Redesigning a minibinder against an archaeal UPF0179 protein

The target was the UPF0179 protein HWN65_09980 from a Candidatus Helarchaeota archaeon, possibly a single domain of it.

Target sequence: MDRILTLIGVKLAKKNRKFIFSGALPECENCDPSLKSVCLNNLEKGRMYEIIDIRNIIHPCAVHDGGVTVVEVQKAPIKTALDARKVYEGTTISFQYLDCDETSCKNYIFCKPKGIKENVKYKITQIFGNLPHICEKGKRLKLVELKG

The binder was a helical minibinder of 73 residues.

Starting binder sequence: NRRAERRQAFERFMARRQRMYEAGGISEADLERLLMQAVGKFAAEAGADGAELRAELRQLVQEALRQIRRRRQ

In silico complex, binder last:
Amino acid sequence: MDRILTLIGVKLAKKNRKFIFSGALPECENCDPSLKSVCLNNLEKGRMYEIIDIRNIIHPCAVHDGGVTVVEVQKAPIKTALDARKVYEGTTISFQYLDCDETSCKNYIFCKPKGIKENVKYKITQIFGNLPHICEKGKRLKLVELKG
Amino acid sequence: NRRAERRQAFERFMARRQRMYEAGGISEADLERLLMQAVGKFAAEAGADGAELRAELRQLVQEALRQIRRRRQ
Repeated sequence: MDRILTLIGVKLAKKNRKFIFSGALPECENCDPSLKSVCLNNLEKGRMYEIIDIRNIIHPCAVHDGGVTVVEVQKAPIKTALDARKVYEGTTISFQYLDCDETSCKNYIFCKPKGIKENVKYKITQIFGNLPHICEKGKRLKLVELKG
Repeated sequence: NRRAERRQAFERFMARRQRMYEAGGISEADLERLLMQAVGKFAAEAGADGAELRAELRQLVQEALRQIRRRRQ
């Protein structure tokens, strides 16, 4: 797993914290170009990352009060429900959301995971088994770990 | 109408920062600070409509923050 350097607000810089990279805000327009590059150029928008280590080097920031600090991050694995018939450990899939829109479902966070992108290839790296709750739509689902 | 257009522009401004907060990219304190600074800026740019717009936008921000705090409970 590659460790990637980026900048995170000091209030958010905690080991094992996960976040979805959203890119810049307009407030970043006048940021020092070298800081901006480290902050923005090493991450992909819409992907989830996990903070692995925190370096104690603080820089000013227009967005984060108290400034930003250098952190090492990795792409976070994603837990998601998949159709059981498509689940084989070690295979690569092109991710598609399940055809379900039950926002009140107890499994919702697994069926509509955050930090993942449709039409992107992910490897199935672990199969956890059945979902915690029965699917009220009758879908045969397995909970898996994806890495891409 | 100019007031309606200014409110809609603020709603887009707010939604973008809310999405970044929900993604874990900014803290709640920084979300609040950015949104309240924007209330002042939008109100100042509205001229004669500024006081009414300020009250509307402040109420929008306060409600959004209340919803965020409730979900954390």

The site on the target comprised K11 and L12 in a helix, a strand carrying R17 and F19 to F21, a loop from S22 to L25 leading into helical P26 and E27, and another loop from A62 to D65. The binder met it with its first two helices and the loop between them. All structures and binding effects here were computed, and none was measured in an experiment. Each mutant was built on the baseline, meaning the best design up to that point, and compared with it.

Mutant 1. The starting design received S27->R in the loop and R33->Y and L34->M in helix 2. S27 had grazed target K11 and L12, R33 had hydrogen-bonded to the backbone of target V63, and L34 had rested against target E27. The mutant was predicted to bind far more weakly and could not be placed reliably, so it was dropped. An arginine near the target's lysine may have been repelled, or the R33 bond missed, but the three effects could not be separated.

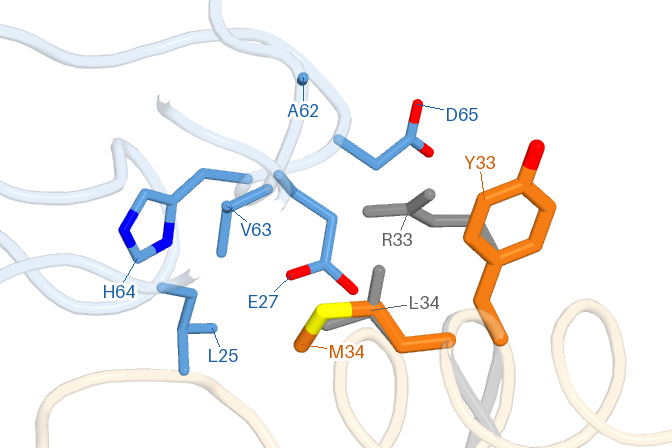
R33->Y and L34->M overlaid on the earlier pose near target E27 and A62 to D65, with old side chains gray, new ones orange and target residues blue. Each close-up shows one of several predicted models, with close polar atoms joined by dashes; the text follows the consensus of the predictions, so the two can differ.

Mutant 2. R16->E, I26->A and L34->A were made together. In helix 1, R16 had hydrogen-bonded to the backbone of target A24 and lain against L25 and P26. Loop residue I26 had contacted target H64, and L34 target E27. The combination was expected to reduce affinity sharply and was discarded. No dependable pose emerged. Glutamate cannot donate a hydrogen bond as arginine does, and the alanines offered less nonpolar surface, so either loss could have contributed.

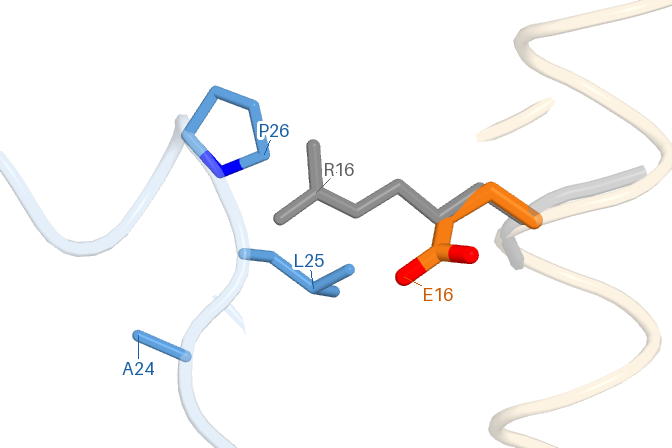
R16->E overlaid on the earlier pose beside target A24, L25 and P26.

Mutant 3. S27->V, A29->N and R33->D replaced a loop serine near target K11 and L12, a helix 2 alanine that brushed target K11, and the arginine bonded to the backbone of target V63. Together they were predicted to destabilize the complex severely, and the baseline stood. The binder's position became uncertain. One possible cause was that aspartate at 33 gave up the backbone bond while bringing negative charge toward target D65.

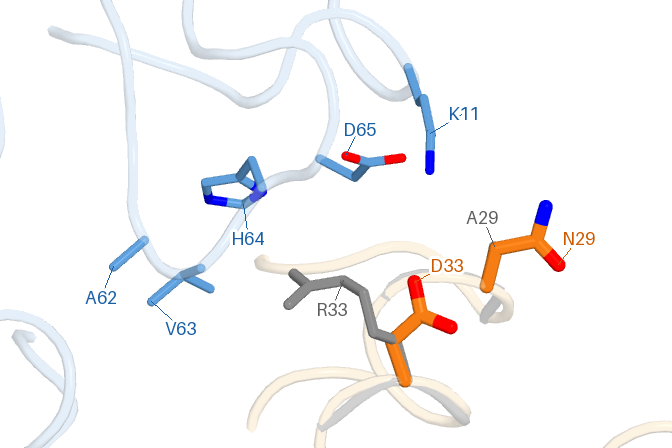
R33->D and A29->N overlaid on the earlier pose, with target K11 and A62 to D65.

Mutant 4. The single mutation R17->E altered a helix 1 arginine that had formed a salt bridge with target E27 and leaned on target L25. Predicted binding was greatly diminished, and the mutation was rejected. No convincing pose was found, probably because an attractive pair of charges had become a repulsive one.

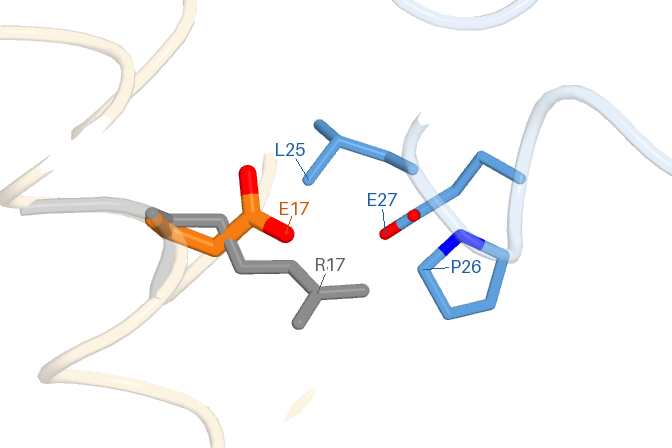
R17->E overlaid on the earlier pose next to target L25, P26 and E27.

Mutant 5. R17->K exchanged the same partner of target E27 and L25 for another positive residue. This mutant was predicted to bind much more weakly and was not kept. It too lacked a reliable pose. Charge alone was evidently insufficient: arginine reaches farther than lysine, and its flat guanidinium group can make paired hydrogen bonds to a carboxylate, which this site may have required.

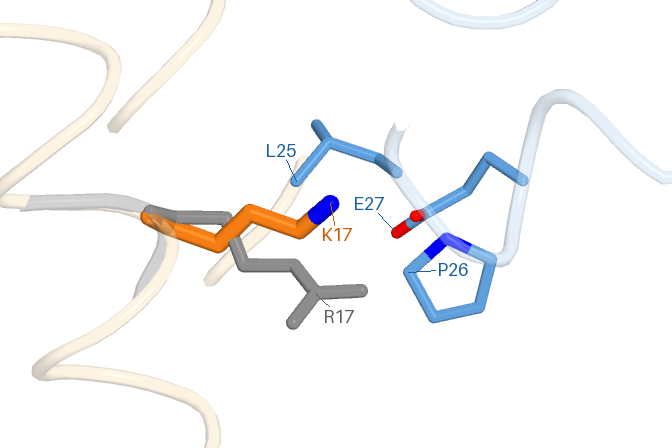
R17->K overlaid on the earlier pose next to target L25, P26 and E27.

Mutant 6. F13->D and R17->H in helix 1 were combined with G25->W in the loop. F13 had only skimmed target E27, R17 had paired with it, and G25 had lightly touched target L12 and H64. A large drop in affinity was expected, so the starting design remained the baseline. The complex could not be modelled with confidence. Given the two preceding mutants, replacing R17 with a short, mostly neutral histidine may have been enough, although the bulky tryptophan could also have interfered.

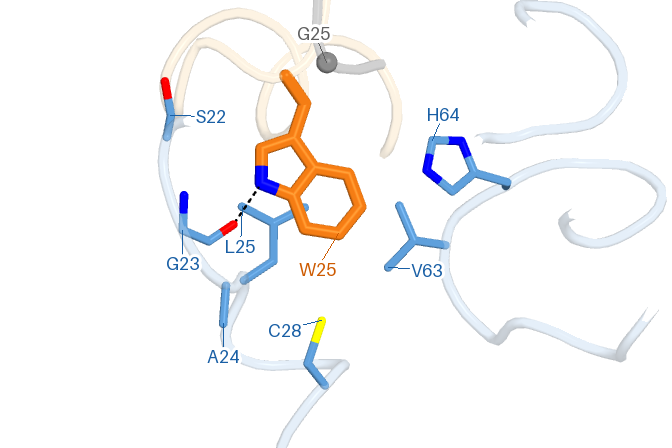
G25->W with target S22 to L25, C28, V63 and H64.

Mutant 7. M20->H changed a helix 1 methionine that had packed against target L25. The mutant was predicted to bind more tightly and became the baseline. H20 kept the L25 contact and added one with target S22, while binder S27 settled against target L12. A flat, polar ring plausibly suited a spot where a leucine side chain adjoined a polar stretch of loop.

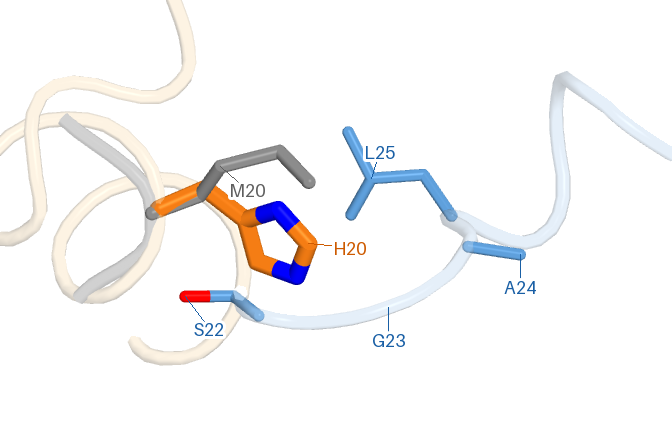
M20->H beside target S22, G23, A24 and L25.

Mutant 8. G25->M gave a side chain to the loop glycine that had sat at the edge of target L12 and H64. It was predicted to destabilize the complex substantially and was set aside. M25 lay against target F19, I20 and F21, while binder D30 lost its salt bridge to target K11 and gained a hydrogen bond to H64. These contacts did not readily explain so large a penalty, since methionine is well matched to such hydrophobic neighbors.

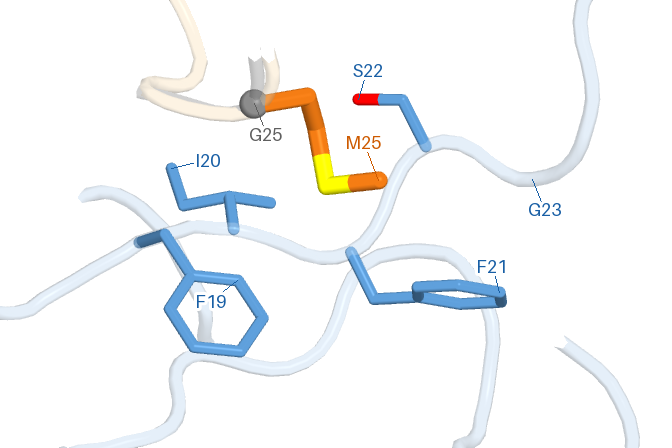
G25->M against target F19, I20, F21, S22 and G23.

Mutant 9. This mutant carried F13->R, S27->T and D30->S. F13 had been marginal at target E27, and S27 had touched target L12. D30, in helix 2, had formed a salt bridge with target K11, packed against H64 and hydrogen-bonded to the backbone of D65. The set was predicted to diminish binding greatly and was abandoned. No trustworthy pose remained. D30 had the most contacts to lose, making its replacement a plausible but unproven cause.

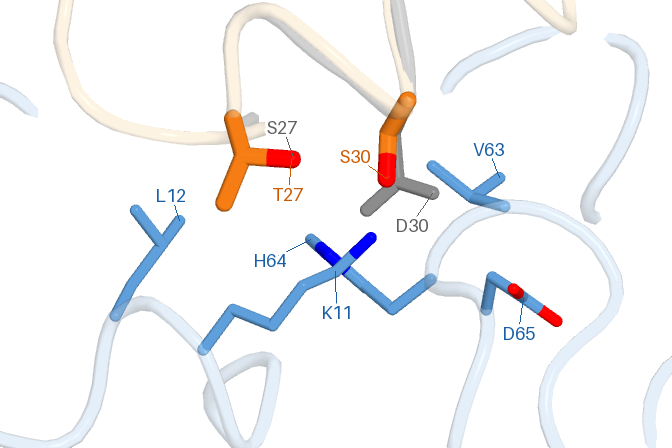
D30->S and S27->T overlaid on the earlier pose, with target K11, L12 and V63 to D65.

Mutant 10. F13->R was joined by G24->Q and G25->D in the loop. The backbone of G24 had hydrogen-bonded to the target's R17, whereas F13 had only glanced off target E27, and G25 off L12 and H64. Affinity was expected to fall steeply, and the baseline was retained. The binder shifted: Q24 bonded to the backbone of target S22 and touched L25, D25 paired with target R17 and touched F19, and R13 found no lasting partner. Binder Y21 reached target L25 and E27, but binder R16 lost its hold on A24, L25 and P26. The new contacts apparently did not compensate for the original arrangement, which flexible glycines may have helped to allow.

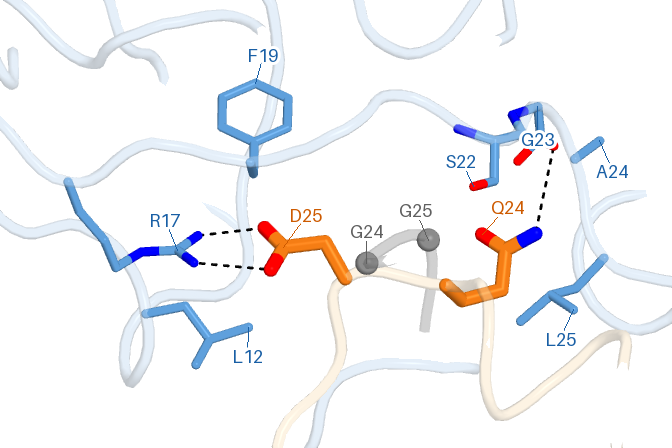
G24->Q and G25->D, with the old binder overlaid on the new pose, near target L12, R17, F19 and S22 to L25.

Mutant 11. D30->S was made alone, replacing the aspartate that had engaged target K11, H64 and the D65 backbone. Much weaker binding was predicted, and the mutation was not adopted. S30 made only a hydrogen bond to target D65. Serine was probably too small, and too weak an acceptor, to do the work of a carboxylate here.

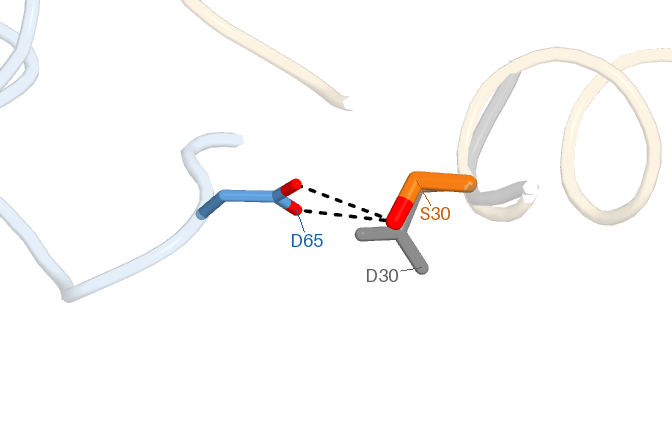
D30->S beside target D65, with the old binder overlaid on the new pose.

Mutant 12. F13->D, A23->N and G25->M were introduced together. A23, at the end of helix 1, had packed on target I20 and shared a backbone hydrogen bond with it. F13 had lain loosely by target E27, and G25 by L12 and H64. The trio was predicted to boost binding, and all three were carried forward. N23 kept both I20 contacts and added a hydrogen bond to target S22, M25 covered target F19 to F21, and D13 just grazed target P26. Binder H20 now bonded to the backbone of target S22 and G23. Binder S27 traded target L12 for a hydrogen bond to K11, and binder R17 lost its packing on target L25 and P26. Because G25->M alone had fared poorly, the added hydrogen bonds may have helped seat the methionine, but no single mutation could be credited.

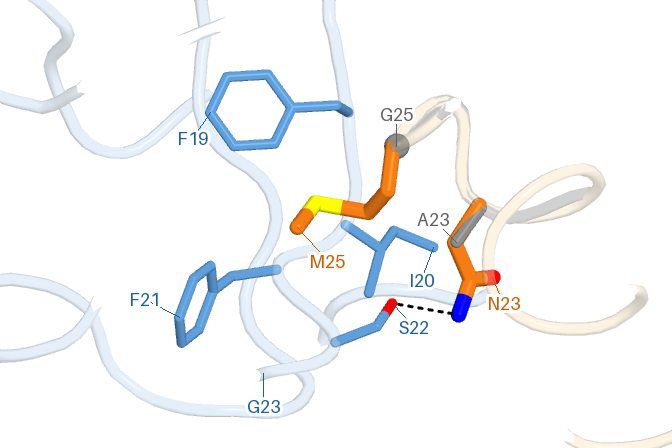
G25->M and A23->N along target F19 to G23.

Mutant 13. A29->N enlarged the helix 2 alanine at the fringe of target K11. The mutation was expected to leave affinity about the same, and the baseline did not change. N29 made no persistent contact, and binder S27 and D30 both lost their bonds to target K11. Those bonds therefore seemed dispensable in this design.

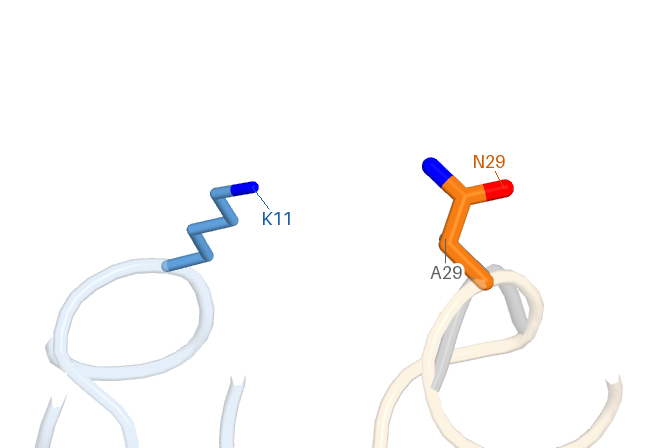
A29->N near target K11.

Mutant 14. I26->D put an acid in place of the loop isoleucine that had rested on target H64. The complex was predicted to be strongly destabilized, and I26 was kept. The binder had no well-defined placement. Burying a charge among target H64 and the nonpolar L12, L25 and V63 would likely have been costly.

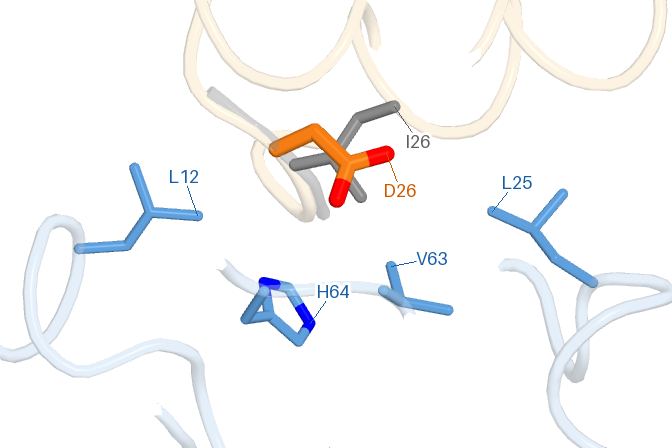
I26->D overlaid on the earlier pose among target L12, L25, V63 and H64.

Mutant 15. D30->E lengthened the acid that had contacted target K11, H64 and the D65 backbone. The mutant was predicted to bind about as tightly as the baseline and did not replace it. E30 gave up the K11 salt bridge but kept the backbone bond and added a hydrogen bond to H64, although it sat near the like charge of D65. Binder R33 gained a salt bridge with target D65, while binder H20, M25 and I26 lost contacts with target G23, I20 and H64, respectively. Gains and losses appeared to cancel, suggesting that either acid could serve.

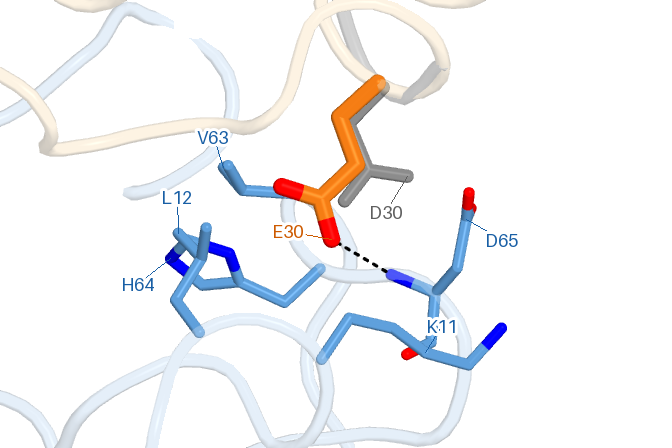
D30->E with target K11, L12, V63, H64 and D65.

Mutant 16. H20->Q, I26->L and D30->S were combined. H20 had bonded to the backbone of target S22 and G23 and packed on S22 and L25. I26 had touched target H64, and D30 had engaged K11, H64 and D65. These mutations were expected to reduce affinity and were left behind. Q20 kept the packing but lost the S22 bond, L26 contacted target L25 instead of H64, and S30 held only the D65 backbone. Binder S27 released target K11, while binder R33 paired with target D65. Serine at 30 was again a suspect, though the other two mutations could have shared responsibility.

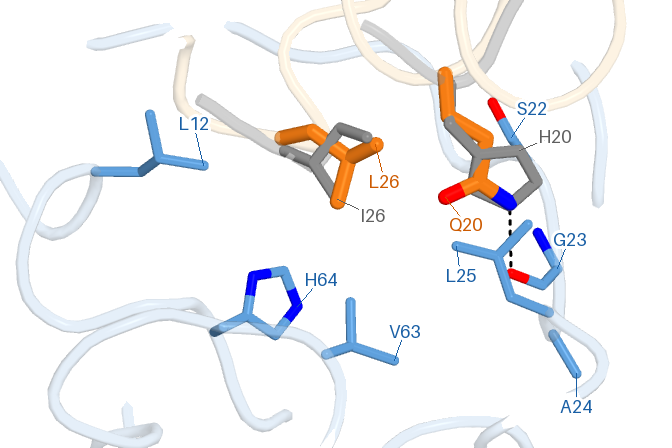
H20->Q and I26->L with target L12, S22 to L25, V63 and H64.

Mutant 17. L34->A trimmed a helix 2 leucine that had packed against target E27 and V63. Little change in binding was predicted, so the baseline was kept. A34 scarcely reached E27, and binder R33 lost a hydrogen bond to the backbone of target A62. The leucine seemed to contribute little, which hinted that R16->E or I26->A had mattered more in mutant 2.

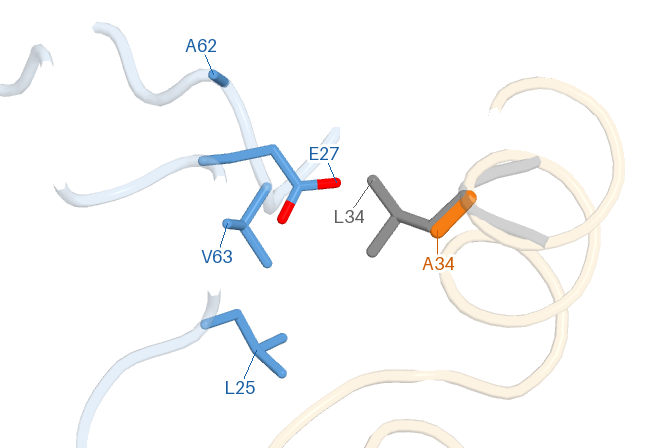
L34->A near target L25, E27, A62 and V63.

The best design overall was mutant 12, carrying F13->D, M20->H, A23->N and G25->M. It had a confidently modelled interface and was predicted to bind more tightly than the starting design.

Final binder sequence: NRRAERRQAFERDMARRQRHYENGMISEADLERLLMQAVGKFAAEAGADGAELRAELRQLVQEALRQIRRRRQ

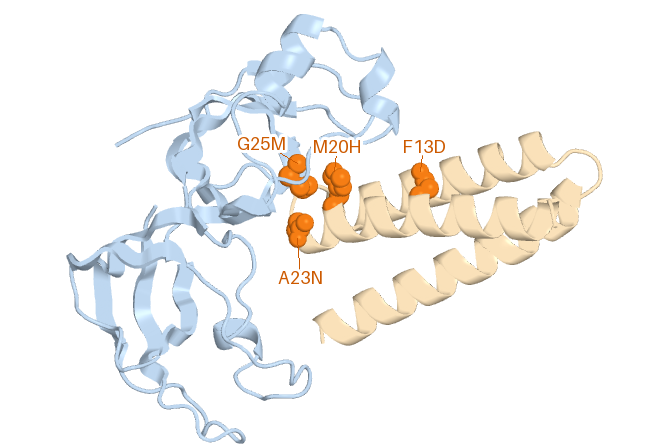
The whole final complex, with the target pale blue, the binder pale orange and the side chains that differ from the start shown as orange spheres.

For this target, the predictions favored arginine at binder position 17 opposite target E27, a carboxylate at 30 by target H64 and the D65 backbone, and a hydrophobic residue such as isoleucine at 26. Along the target's strand and the following loop, they favored histidine at binder 20 and asparagine at 23 for hydrogen bonding, with methionine at 25 over target F19 to F21, although the last two were favored only as a set with D13. Binder R16 and R33 bonded to the target's backbone through their side chains, and G24 to target R17 through its backbone. All three appeared worth keeping, though none was mutated alone. Binder positions 29 and 34 tolerated asparagine and alanine, respectively. The predictions argued against lysine or glutamate at 17, aspartate at 26, serine at 30 and methionine at 25 on its own, and against assuming that added contacts would mean tighter binding.